# Binder substitutions against Campylobacter TonB: a design notebook

The target is the energy transducer TonB from *Campylobacter insulaenigrae*, and the sequence shown may be one domain of it.

Target sequence: NNSTISSTTINNNDFLKEIKLAIDNTLVYPRQAQKMRMSGEVLVEFTWTNQQILKNIKIITPSKYKLLNESALQTIHLASKYFPKYDQTFNIRIPIIYKIN

Starting binder, a minibinder: NPPSPEFVKALQGFVMMLVKNLEGATPEQKANDVAIAKKRIRAGGLVKKDKEELIKKLEEAAKKSEDKEEIQKMIDALKQ

Folding the sequences together gives this model.
Amino acid sequence: NNSTISSTTINNNDFLKEIKLAIDNTLVYPRQAQKMRMSGEVLVEFTWTNQQILKNIKIITPSKYKLLNESALQTIHLASKYFPKYDQTFNIRIPIIYKIN
Amino acid sequence: NPPSPEFVKALQGFVMMLVKNLEGATPEQKANDVAIAKKRIRAGGLVKKDKEELIKKLEEAAKKSEDKEEIQKMIDALKQ
Repeated sequence: NNSTISSTTINNNDFLKEIKLAIDNTLVYPRQAQKMRMSGEVLVEFTWTNQQILKNIKIITPSKYKLLNESALQTIHLASKYFPKYDQTFNIRIPIIYKIN
Repeated sequence: NPPSPEFVKALQGFVMMLVKNLEGATPEQKANDVAIAKKRIRAGGLVKKDKEELIKKLEEAAKKSEDKEEIQKMIDALKQ
């Protein structure tokens, strides 16, 4: 970071983009699932608090595959280390997408 | 503050998934898997007890794996 940029205003679209970026940067496709061509989407819900605590993580809509569902939950936990800090609490639903190229 | 039990379980499971990803991987994929594991271990903030538990799991995996050197690099990161 070669600039001193202070942001005192956060809108919900920028917040969600930062959360999604942290998740995408953390996500690793289980290679066994890739090899077996397991694909799908896992819709996850969680709360990110104004104290930087991850709460109430649950799968709203699972994929067909347990391996992808477990990976999605692991990913949310790990990505939360990189979630932005805000002055309010958010309840978030985000799809985690596992797609074969 | 130490990480939550849920985070610890997630981090340990993630590292073990990367160990499984070594199977049949190219050398470049293996180097990347090790790098990712080391990054998450270093950032994870695990306390001694949880590091020792993961080391035990990694040592058990290494006995059955052809990728002993890669797994040892992950163990070494936990010992730092």

Every structure and every outcome below was computed; nothing here was measured at the bench.

## p.Phe7Tyr

The first design replaced Phe7 in binder helix 1 with tyrosine, and it ranked worse than the starting design, which stayed the incumbent. Phe7 lay against His77, Leu78 and Lys81 of the target, and Tyr7 kept all three contacts. The loss is therefore not visible in the contacts. The added hydroxyl may be poorly suited to a largely buried spot, but that is only an inference.

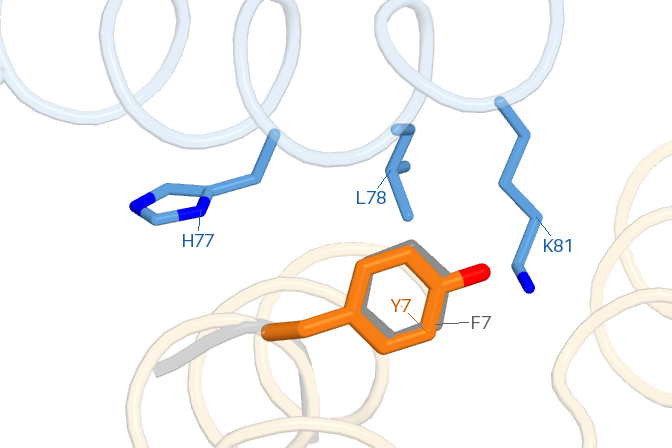
Close-up of p.Phe7Tyr with target residues His77, Leu78 and Lys81; the old side chain is gray, the new one orange and the target blue. Here and below, any dashes link polar atoms that lie close in one sampled model; the text follows the consensus of the predictions, so the two can differ.

## p.Gly13Asp

This substitution put an aspartate at Gly13, in the middle of binder helix 1. The modelled interface deteriorated sharply, and the incumbent was kept. Position 13 only grazed target Gln74 before and after the change. Elsewhere, binder Arg40 lost its hydrogen bond to target Thr26. A charged side chain where there had been none probably fits this close approach badly.

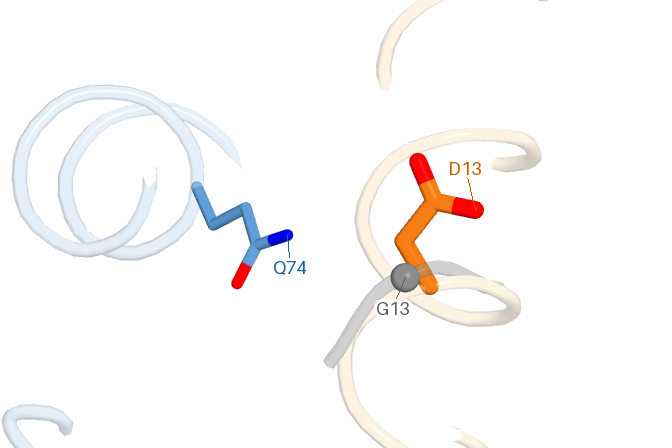
Close-up of p.Gly13Asp with target residue Gln74.

## p.Glu6Ala/p.Arg40Val

Two substitutions came together here: Glu6 in helix 1 became alanine, and Arg40 in helix 2 became valine. The design ranked better and became the new incumbent. Glu6 had packed against target His77, while Ala6 made only slight contact with it. Arg40 had hydrogen-bonded to and packed on target Thr26; Val40 rested on Leu78 instead. A backbone hydrogen bond from binder Ala43 to target Lys81 also disappeared. Nonpolar valine plausibly suits nonpolar Leu78, but the pair was tested only as a pair, so neither change can claim the gain.

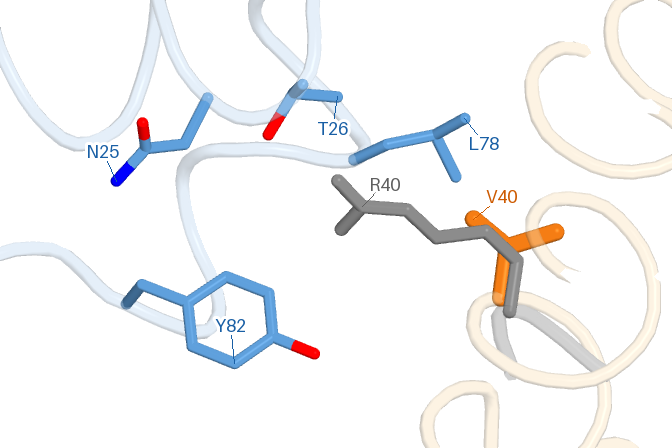
Close-up of p.Arg40Val with target residues Asn25, Thr26, Leu78 and Tyr82.

## p.Leu18Phe

With Ala6 and Val40 carried forward, Leu18 in helix 1 was exchanged for phenylalanine. The design was predicted to bind far more weakly, and the incumbent stood. Leu18 had packed on target Val28. The model could not place the variant reliably, so its new contacts cannot be read. Phenylalanine is just as nonpolar but bulkier, which makes a problem of fit the likelier explanation.

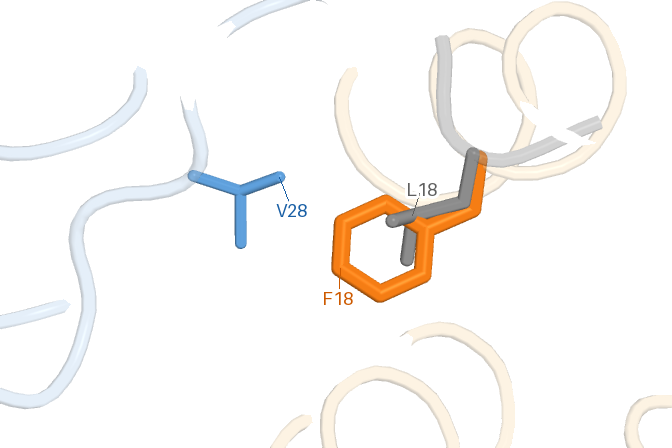
Close-up of p.Leu18Phe with target residue Val28.

## p.Ala10Met

Ala10, in helix 1, became methionine. The result was a much worse rank, and the design was not carried forward. In the incumbent, the small alanine sat against target Gln74 and His77. No dependable placement emerged for the variant. The longer side chain may simply need more room than this close contact allows.

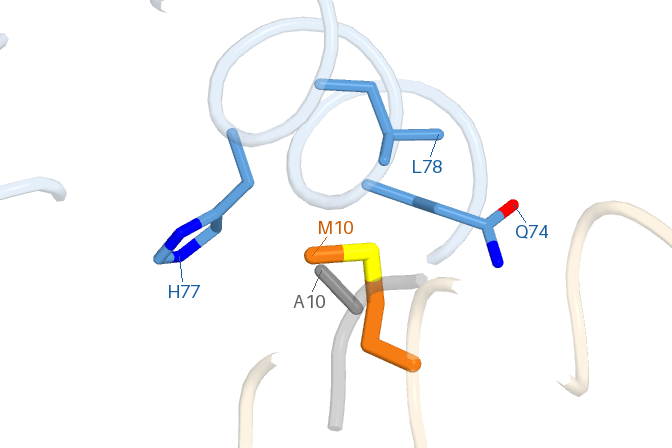
Close-up of p.Ala10Met with target residues Gln74, His77 and Leu78.

## p.Ala25Tyr/p.Lys39Leu

This design changed Ala25, in the loop between the binder's helices, to tyrosine and Lys39, in helix 2, to leucine. It fell far below the incumbent, which remained in place. Ala25 had made only marginal contact with target Arg31, whereas Lys39 had packed on target Tyr82. The variant's position on the target was uncertain. Bulk was added at one site and a positive charge removed at the other, and the two effects cannot be separated.

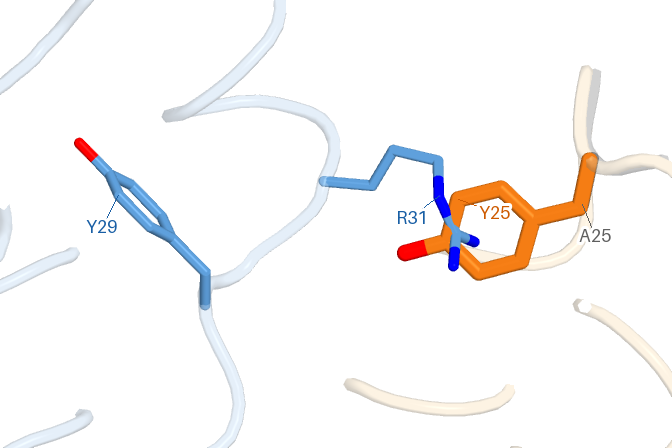
Close-up of p.Ala25Tyr with target residues Tyr29 and Arg31, the variant laid onto the earlier design's pose.

## p.Leu11Lys/p.Gly13Phe

Both changes fell in helix 1: Leu11 to lysine and Gly13 to phenylalanine. The modelled interface deteriorated severely, leaving the incumbent unchanged. Leu11 had packed on target Leu78, and Gly13 had lightly touched Gln74. The variant's binding mode was not predicted with confidence. Placing a charge opposite a leucine is an unpromising exchange, and so is adding a large ring where glycine had been, but this design cannot show which mattered more.

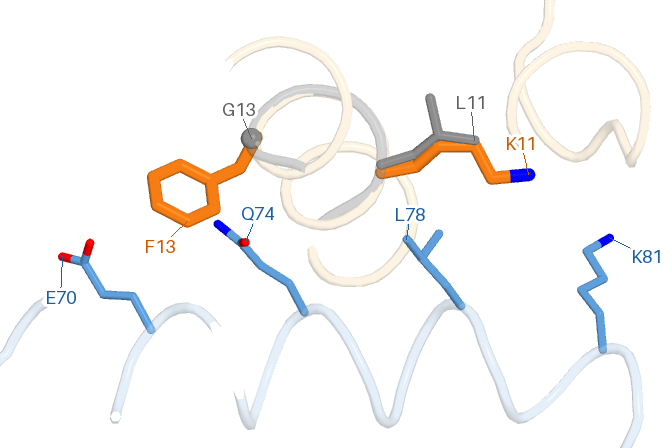
Close-up of p.Leu11Lys and p.Gly13Phe with target residues Glu70, Gln74, Leu78 and Lys81, the variant laid onto the earlier design's pose.

## p.Asn21Trp

Asn21, near the end of helix 1, was replaced by tryptophan. The design ranked far worse, so asparagine was retained. Asn21 had packed on target Pro30 and Arg31; its backbone hydrogen-bonded to Arg31, and its side chain bonded to the backbone of the same residue. The variant could not be positioned with any assurance. Tryptophan is much larger and less able to replace asparagine's polar contacts, a likely reason for the drop.

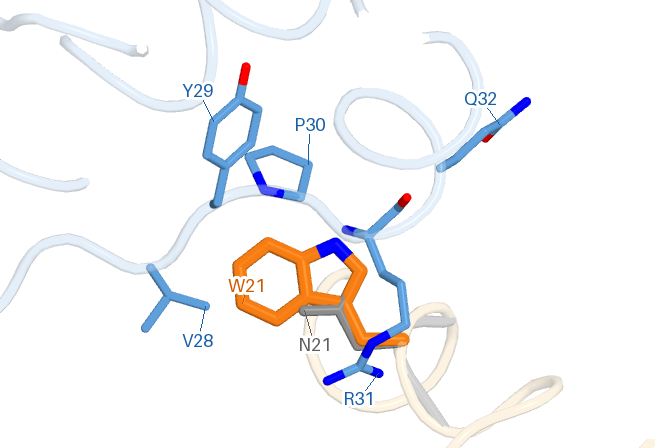
Close-up of p.Asn21Trp with target residues Val28, Tyr29, Pro30, Arg31 and Gln32, the variant laid onto the earlier design's pose.

## p.Ala10Ser/p.Met17Tyr

Here Ala10 became serine and Met17 became tyrosine, both in helix 1. Predicted binding was much weaker, and neither change was kept. Ala10 had touched target Gln74 and His77, while Met17 had packed on Val28 and Pro30. The model gave no trustworthy interface for the pair. Serine adds little bulk but some polarity, and tyrosine swaps a flexible side chain for a rigid aromatic one; the share of each in the loss is unknown.

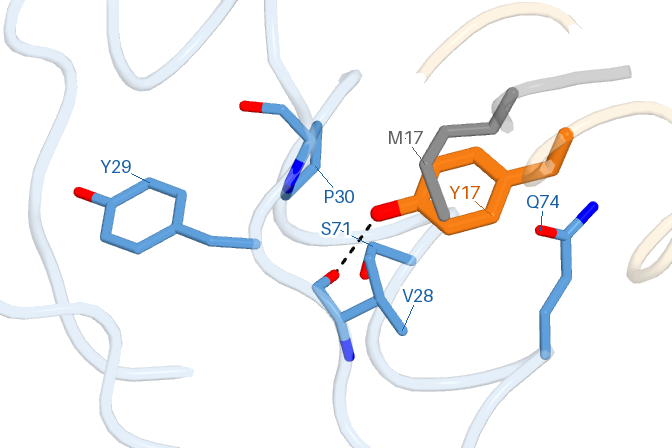
Close-up of p.Met17Tyr with target residues Val28, Tyr29, Pro30, Ser71 and Gln74.

## p.Ala10His

Histidine took the place of Ala10 on its own. The design ranked far worse, and alanine stayed in the incumbent. The contacts at stake were again those with target Gln74 and His77, and again the variant's placement was too uncertain to interpret. Histidine is both larger and more polar than alanine, and either property could count against it here.

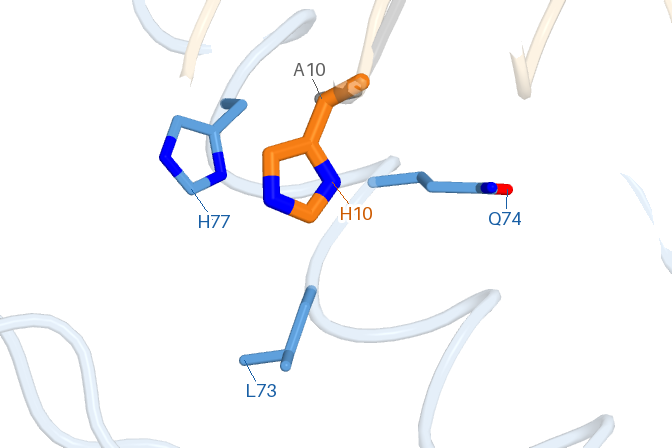
Close-up of p.Ala10His with target residues Leu73, Gln74 and His77.

## p.Gly13Arg

Gly13 was changed to arginine, giving this helix 1 position a long, positively charged side chain. The interface was predicted to be far weaker, and the incumbent held. Arg13 still only skimmed target Gln74, and nearby Ala10 lost its own packing on that residue. Since aspartate had also fared badly here, the sign of the charge seems less important than the presence of a side chain.

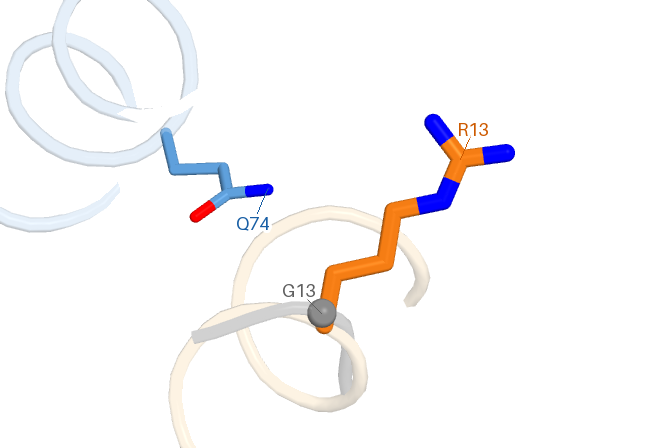
Close-up of p.Gly13Arg with target residue Gln74.

## p.Leu18Val/p.Asp33Leu

This design shortened Leu18 in helix 1 to valine and replaced Asp33 in helix 2 with leucine. It ranked far below the incumbent, which was retained. Leu18 had packed on target Val28, and Asp33 had made slight contact with Arg31. The variant's pose was not reliable. Losing a negative charge near a positively charged arginine is a plausible cost, but the smaller residue at 18 may have contributed as well.

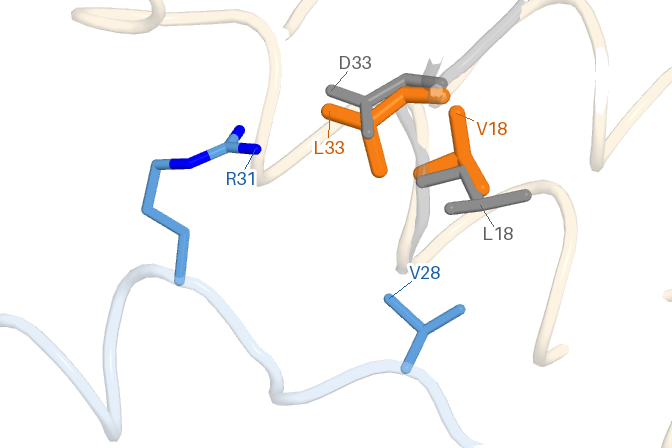
Close-up of p.Leu18Val and p.Asp33Leu with target residues Val28 and Arg31, the variant laid onto the earlier design's pose.

## p.Ala10His/p.Gln29Thr

Histidine returned at position 10, this time with Gln29 in helix 2 changed to threonine. The design was again much worse than the incumbent, and neither substitution was adopted. Ala10 had packed on target Gln74 and His77; Gln29 had only brushed Arg31. No clear binding arrangement was predicted. His10 had ranked far worse alone, so this result says little about Thr29.

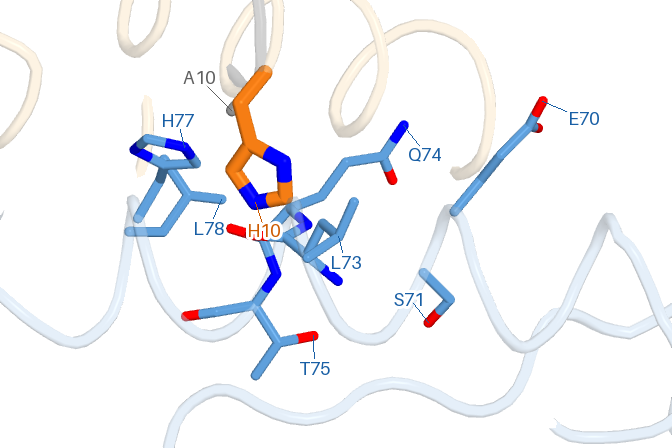
Close-up of p.Ala10His with target residues including Gln74, His77 and Leu78, the variant laid onto the earlier design's pose.

## p.Phe7Trp

Phe7 was replaced by tryptophan. The design ranked far worse, and phenylalanine remained. Trp7 kept the packing on target His77, Leu78 and Lys81, and its side chain even gained a hydrogen bond to the backbone of His77. The listed contacts thus fail to explain the loss; the larger ring system may fit less comfortably.

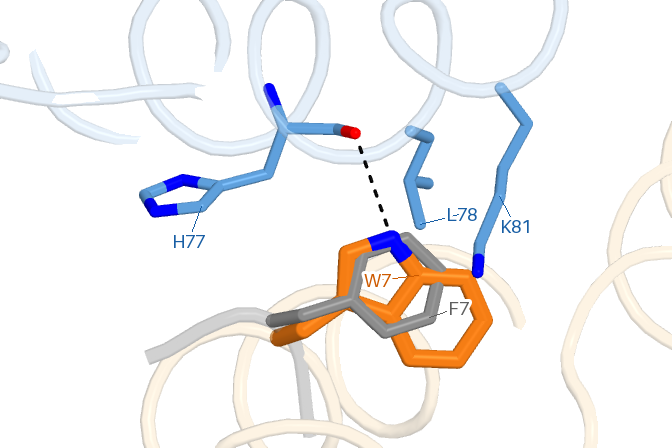
Close-up of p.Phe7Trp with target residues His77, Leu78 and Lys81.

## p.Val40His

Val40, in helix 2, became histidine. The modelled interface improved, and this design became the incumbent. Both side chains packed on target Leu78, so the contacts do not account for the gain. Histidine offers an aromatic ring together with some polarity, which may suit a site that is only partly nonpolar.

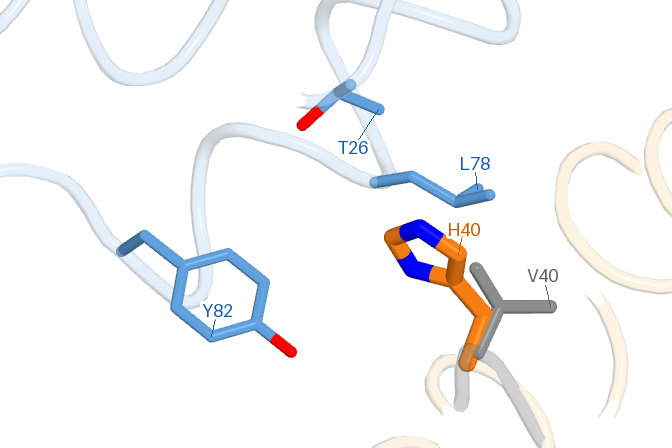
Close-up of p.Val40His with target residues Thr26, Leu78 and Tyr82.

## p.Asn21Asp

With His40 in place, Asn21 was changed to aspartate. The design was predicted to bind more tightly and replaced the incumbent. Asn21 had packed on target Pro30 and Arg31, its side chain hydrogen-bonding to the backbone of Tyr29 and Arg31. Asp21 kept the packing, but its side chain now bonded to the backbone of Arg31 and Gln32, and its own backbone bonded to Arg31. Binder Gln29 gained packing on Arg31, while Leu18 lost its packing on Val28. A negative charge beside Arg31 probably helps.

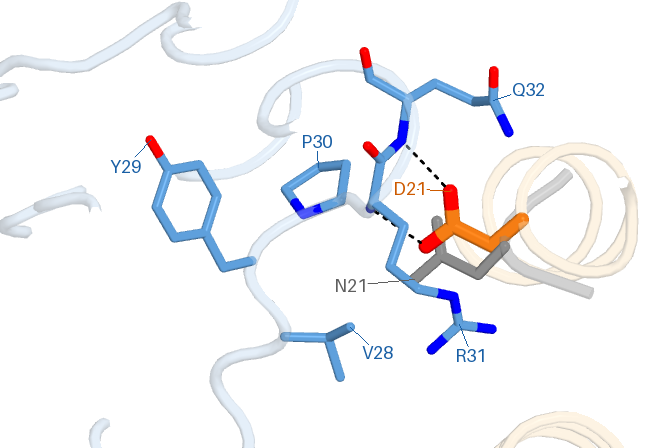
Close-up of p.Asn21Asp with target residues Val28, Tyr29, Pro30, Arg31 and Gln32.

## p.Glu23Asp

Glu23, in the loop after helix 1, was shortened to aspartate. The design ranked about level with the incumbent, which was kept. In both, the backbone of residue 23 hydrogen-bonded to target Lys35. Because that bond does not come from the side chain, and the negative charge was preserved, a near-neutral result is unsurprising.

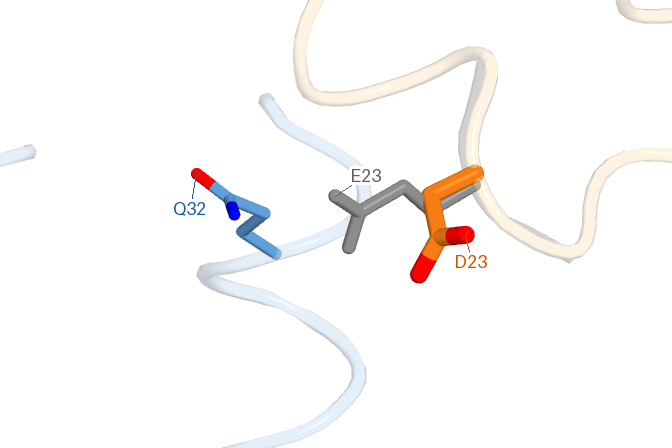
Close-up of p.Glu23Asp with target residue Gln32.

## The final design

The overall best was the design carrying p.Glu6Ala, p.Asn21Asp and p.Arg40His. It ranked far better than the starting design, and its interface was predicted with confidence.

Final binder sequence: NPPSPAFVKALQGFVMMLVKDLEGATPEQKANDVAIAKKHIRAGGLVKKDKEELIKKLEEAAKKSEDKEEIQKMIDALKQ

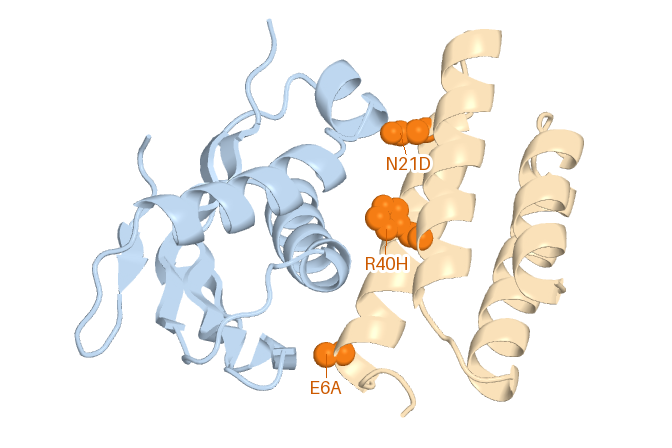
The whole final complex, with the target pale blue, the binder pale orange and the side chains that differ from the start as orange spheres.

## What this target wants from a binder

The predictions favor a nonpolar face on helix 1. Phe7 covers target His77, Leu78 and Lys81, and both larger or more polar aromatics tried there ranked worse. Leu11 meets Leu78, Phe14 spans Val28 and Leu78, and Met17 meets Val28 and Pro30. Changes at 11 and 17 were tried only alongside others, so their individual importance remains uncertain.

Small residues are favored where the helix runs close to Gln74. Alanine at 10 outranked methionine and histidine, and serine also failed in a paired design. Glycine at 13 outranked aspartate and arginine, and phenylalanine did no better in its own pairing. Leucine seems best kept at 18, although valine was tested only with another change.

Near target Arg31, the predictions favor acidic side chains. Asp21 improved on asparagine, whereas tryptophan there was strongly disfavored. Asp33 forms a salt bridge with Arg31 in the final model, though its replacement was never tested alone. At 23, aspartate and glutamate appear interchangeable.

On helix 2, His40 against Leu78 was preferred to valine. Ile36 on Val28 and Lys39 on Tyr82 complete the contacts, but Ile36 was never varied and Lys39 only in a pair. The main things to avoid are bulk or charge at 10 and 13, and enlarging Phe7 or Leu18.